# Fitting a helical minibinder to a bacterial major royal jelly protein

The target was a bacterial major royal jelly protein, or possibly one domain of it: MKNHIIFSLVFTLISCNTTIKKQALKNLEQPIGTLEIVAEMDINPGNVAVSNEGRIFSSIHPIRAKKLQLVEITSKNTYVPFPNKQIQSTAETKSDDKLDAPLGILFDNQNRLWVVDAGLNIGKTRLFAYNIDTKKELFHFDIPKELAPNTSFVQDVAVDEKNGFAYLADFGNPGIIVVDINNNNFRKIIDLPSMQAEDIDMVIDNKVQYFMGNPARIGLNPITLSADRETLYFGAMSGTKWYHLPTQPIRSGKEDSEITKLISVLGKKPISDGVATDDVANHYFTNIQNNSIDILSKTGILSTLKKDKLLDWPDNVRIYKDWLYIAVNQLHKSPAFTGEKDISEAPFRILRLKYR

The starting binder was 82 residues long: DDDDDEEELEELEEAFKKMMKNMKKQFKKFEKERKKFLKSGGDDDGRERLRKEQQFLFVMMLKEFIRWLQKIDDVEDRMEER

The site consisted mostly of target loops. The binder's first helix lay against target Met212 to Asn214, Pro335 and Gly339. Its second helix ran from target Gln196, across a hydrophobic patch including Phe171, Phe211, Phe153 and Ile63, to Lys66 and Lys67.

All structures and binding outcomes described here were computed, not measured. Each candidate carried one or more swaps, chosen by a script, and was compared with the template, meaning the best design up to that point.

## Along the second helix

R67Y replaced binder Arg67, which had hydrogen-bonded to the backbone of target Leu120. The swap left an about equally good binder in the prediction and was not kept. Tyr67 found no lasting partner, suggesting that the original bond had contributed little.

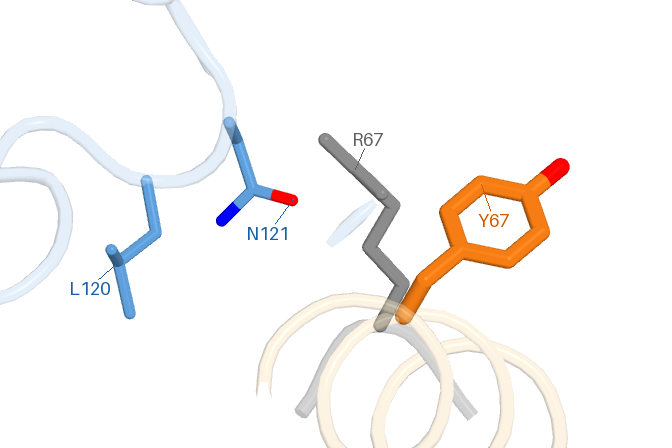
R67Y beside target Leu120 and Asn121, with the old side chain gray, the new one orange and target residues blue. Each close-up shows one of several predicted models, with close polar atoms joined by dashes; the text counts only contacts that most of the models share.

Q55M/D73Y/E81D altered binder Gln55, which rested on target Pro174; Asp73, which met target Ala65 to Lys67; and Glu81, which formed a salt bridge with target Lys67. For this candidate, predicted binding persisted essentially unchanged, so the template stayed. Met55 touched target Gly172, Tyr73 lay along target Arg64 to Lys66, and Asp81 lost the bridge. That bridge may have been dispensable, although opposing effects could have cancelled.

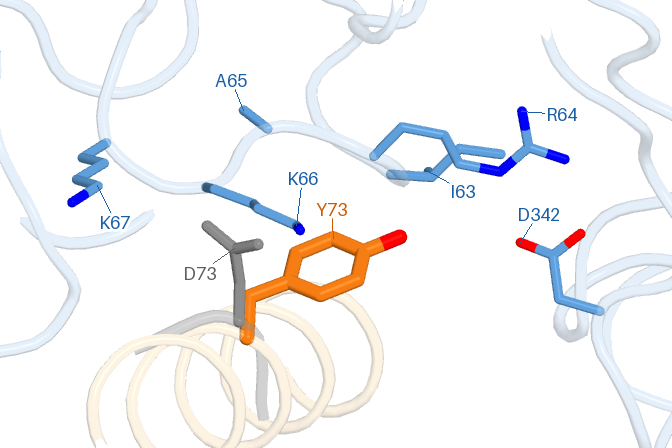
D73Y with target Ile63 through Lys67 and Asp342.

Q55S shortened the same binder glutamine that rested on target Pro174. After this swap, predicted affinity was higher, and the candidate became the template. Ser55 hydrogen-bonded to the backbone of target Gly172, while binder Asp74 lost its bond to target Ala91. A small side chain probably fitted more comfortably against the Gly172 loop.

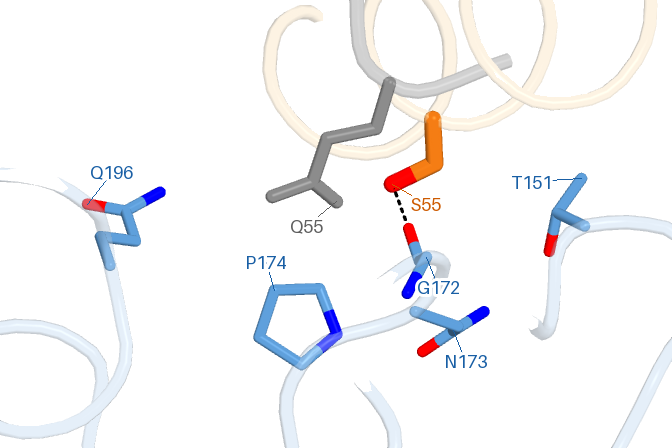
Q55S with target Thr151, Gly172, Asn173, Pro174 and Gln196.

## Around target Met212 and Pro335

F16K put lysine in place of binder Phe16, whose ring lay against target Pro335, Gly339 and Glu340. Under this swap, modelled binding was worse, and phenylalanine was retained. Lys16 hydrogen-bonded to the Glu340 backbone but gave up the ring's packing. A polar bond apparently could not repay the loss of a broad nonpolar surface.

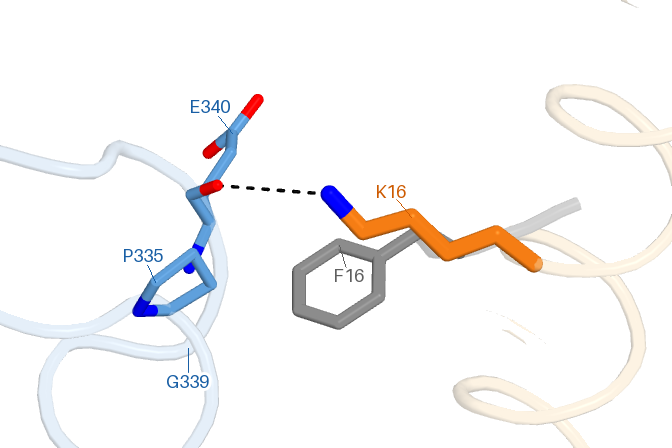
F16K beside target Pro335, Gly339 and Glu340.

F65Y added a hydroxyl to binder Phe65, which sat among target Ile63, Met212, Pro335 and Ala336. The candidate's predicted affinity stayed roughly level with the template's, and it was set aside. Tyr65 kept the same neighbours, so the ring common to both residues probably did the work.

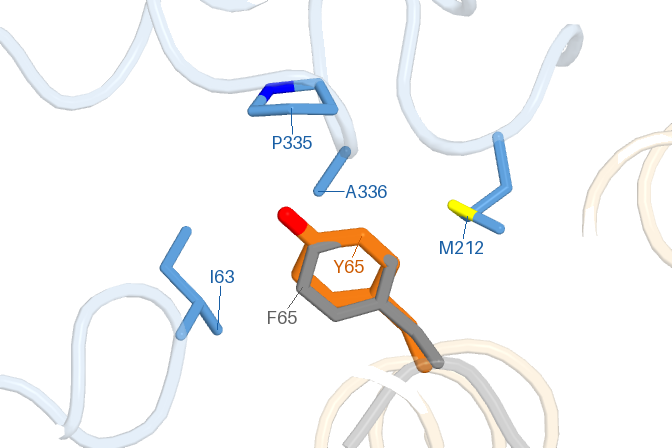
F65Y among target Ile63, Met212, Pro335 and Ala336.

M23L exchanged binder Met23, which leaned on target Met212, for leucine. Relative to the template, the computed outcome was a loss, so methionine remained. Leu23 only grazed target Met212 and Asn214, and binder Met20 lost contact with target Gly339. Although leucine is also hydrophobic, its shorter, branched side chain probably lacked the necessary reach.

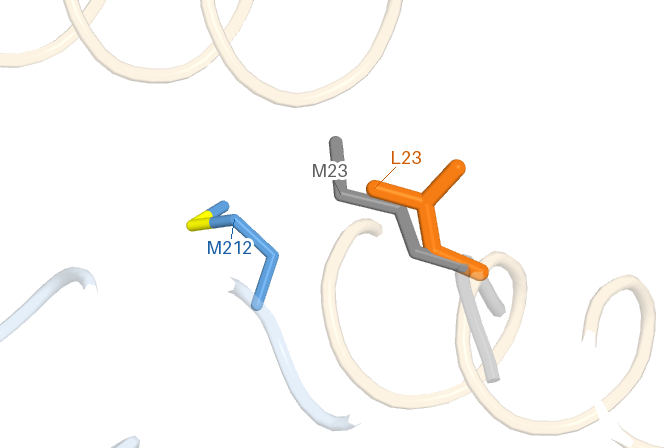
M23L next to target Met212.

## The flanks and central patch

F27P/S55N/E76V changed binder Phe27, which touched target Asn214; Ser55, bonded to target Gly172; and Glu76, paired with target Lys66. These swaps left a weaker binder in the prediction and were dropped. The binder shifted: Pro27 met target Tyr210, Asn55 bonded to the backbones of target Phe171 and Gly172, and Val76 had no steady partner. The first helix also lost packing. Proline tends to disrupt helices, making it a plausible cause, but its effect was not isolated.

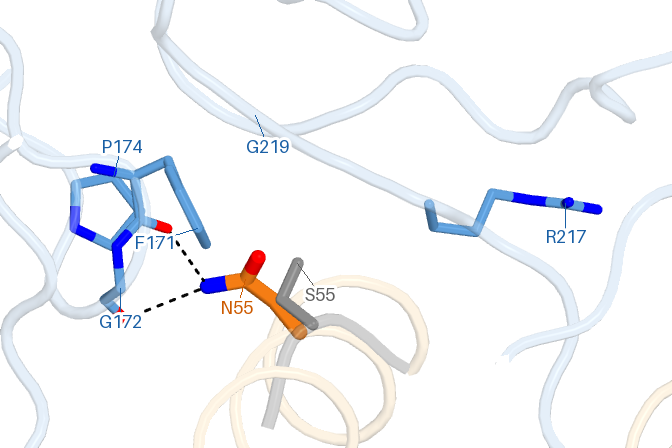
S55N near target Phe171, Gly172, Pro174 and Arg217, with the old binder overlaid on the new pose.

E48N removed the charge of binder Glu48, which only brushed target Leu192. For this candidate, predicted binding improved, and it became the template. Asn48 settled against Leu192, and the backbones of binder Asn48 and Lys52 hydrogen-bonded to target Gln196. Binder Ser55 traded its bond to target Gly172 for packing. A shorter, neutral residue may have let this end of the helix sit more snugly.

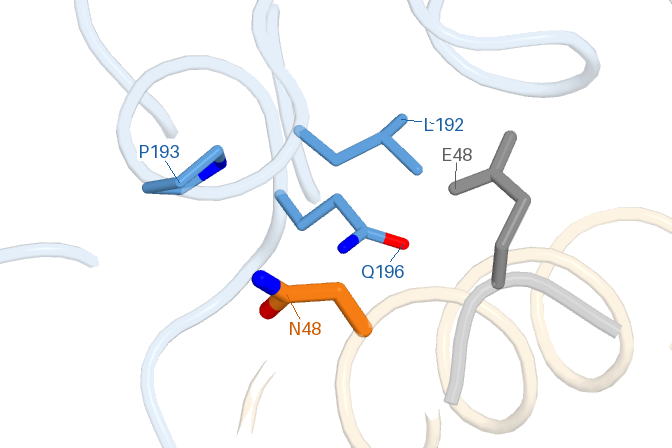
E48N near target Leu192, Pro193 and Gln196, with the old binder overlaid on the new pose.

N48I/K63R/F65Y replaced that new asparagine, along with binder Lys63, which contacted target Leu120 and Asn150, and Phe65 in its hydrophobic pocket. After these swaps, predicted affinity was lower, and the template stood. Ile48 still touched target Leu192, but the backbone bonds to target Gln196 disappeared. Arg63 and Tyr65 gained bonds to the backbones of target Leu120 and Ile63, respectively. Since F65Y alone had been neutral on an earlier template, the other swaps were the likelier causes.

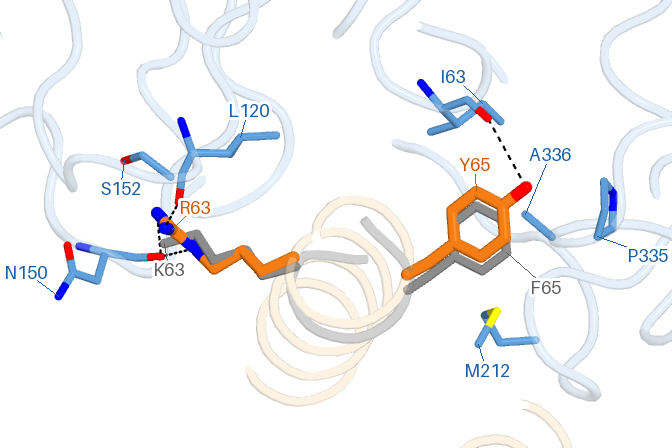
F65Y and K63R with target Ile63, Leu120, Asn150, Met212 and Pro335.

V59I/M60L/F65P altered binder Val59, which rested on target Thr151 and Phe171; Met60, which had no regular partner; and Phe65, with its ring between target Ile63 and Met212. Under this combination, modelled binding was far worse, and it was discarded. The binder could not be placed reliably, leaving no contacts to interpret. Proline may have both distorted the helix and emptied the ring's pocket, though the other swaps could have contributed.

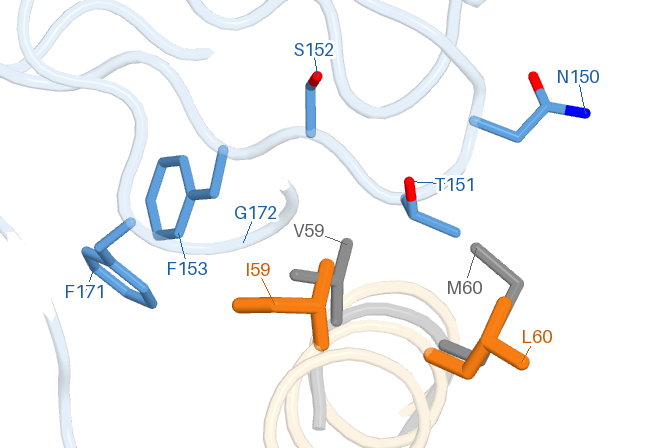
V59I and M60L with target Asn150 through Phe153, Phe171 and Gly172.

## The polar rim and its neighbours

Q70E put a charge on binder Gln70, which touched target Ala91 and hydrogen-bonded to target Asn121. The candidate's computed affinity stayed about level with the template's, so glutamine remained. Glu70 kept the Ala91 contact and exchanged the hydrogen bond for a salt bridge to target Lys94, apparently an even trade.

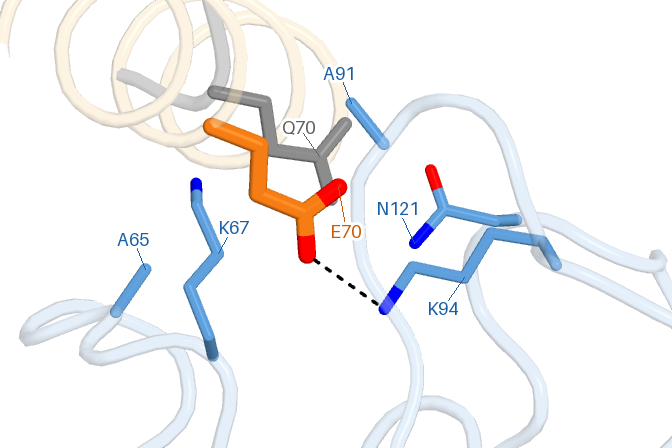
Q70E with target Ala91, Lys94 and Asn121.

Q54R/K63N/D73N changed binder Gln54, which had no steady contact; Lys63, which met target Leu120 and Asn150; and Asp73, by then only skimming target Ala65 to Lys67. Against the template, the predicted outcome was a gain, and all three swaps were carried forward. Arg54 formed a salt bridge with target Asp199, bonded to the backbone of target Ala197, and lay against target Arg217 despite their like charges. Asn63 made only faint contact. Asn73 bonded to the backbone of target Ala65 and touched target Lys66, which also paired with binder Glu80. Arginine's reach offered an appealing explanation, but no swap could be credited separately.

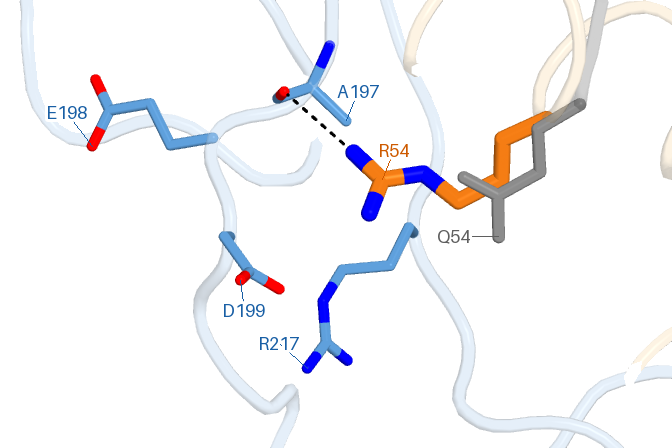
Q54R with target Ala197, Glu198, Asp199 and Arg217.

D74N neutralized binder Asp74, which sat near the similarly charged target Glu92. The swap left a binder predicted to be about as good, and was not adopted. Asn74 rested against Glu92. Any repulsion had perhaps been mild, since water screens exposed charges.

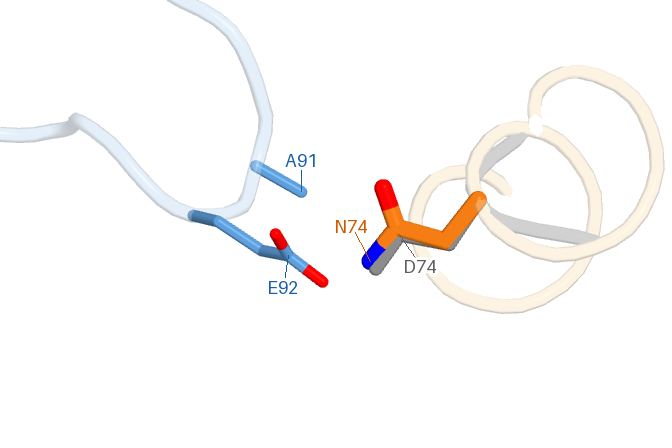
D74N beside target Ala91 and Glu92.

R51W placed tryptophan at binder Arg51, which leaned on target Gln196. For this candidate, expected binding was essentially unchanged, and arginine stayed. Trp51 covered target Leu192 as well as Gln196, but the backbone bonds from binder Asn48 and Lys52 were lost. Either the added packing offset them or those bonds mattered little.

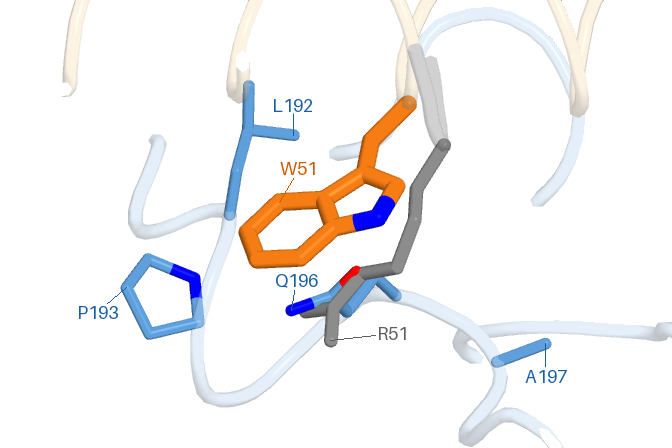
R51W with target Leu192, Pro193, Gln196 and Ala197.

F16H/F65V/Q70F replaced binder Phe16 and Phe65, both packed around target Pro335, and Gln70, which met target Ala91 and Asn121. After these swaps, predicted affinity was far lower, and the template was retained. His16 had no stable contact, and Val65 reached only target Met212. Phe70 spread over target Ala65, Ala91, Lys94 and Asn121 without the former hydrogen bond. Losing the two original phenyl rings probably outweighed this new packing, though the effects were not separated.

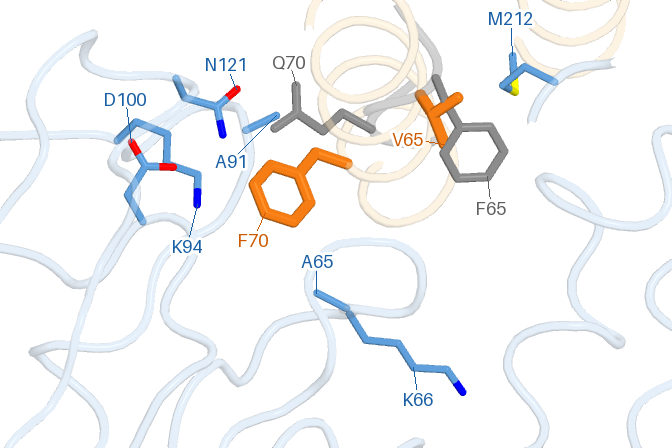
Q70F and F65V with target Ala65, Ala91, Lys94, Asn121 and Met212.

## The whole interface

The best design carried E48N/Q54R/Q55S/K63N/D73N. Its interface was modelled with confidence, and it was predicted to bind far better than the starting binder.

Its sequence was: DDDDDEEELEELEEAFKKMMKNMKKQFKKFEKERKKFLKSGGDDDGRNRLRKERSFLFVMMLNEFIRWLQKINDVEDRMEER

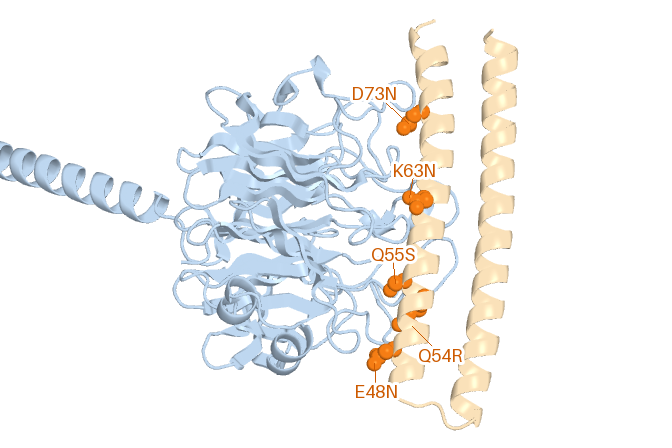
The final complex, with the target pale blue, the binder pale orange and side chains that differ from the start as orange spheres.

The predictions favored a hydrophobic core with phenylalanine at binder position 16, an aromatic ring at 65, and methionine's reach at 23. Binder Phe58, Leu62 and Ile66 covered the central patch, although they were never varied.

Around that core, they favored a small serine at binder position 55 and a neutral asparagine at 48, plus Arg54, Asn63 and Asn73 as a group. Binder positions 51, 67, 70 and 74 each tolerated the single swap tried there, so a new salt bridge or a relieved repulsion did not guarantee a gain.

They argued against putting a charge at binder position 16 or shortening Met23. With less certainty, because those swaps came in combinations, they also argued against removing the ring at 65 or placing proline within either contacting helix.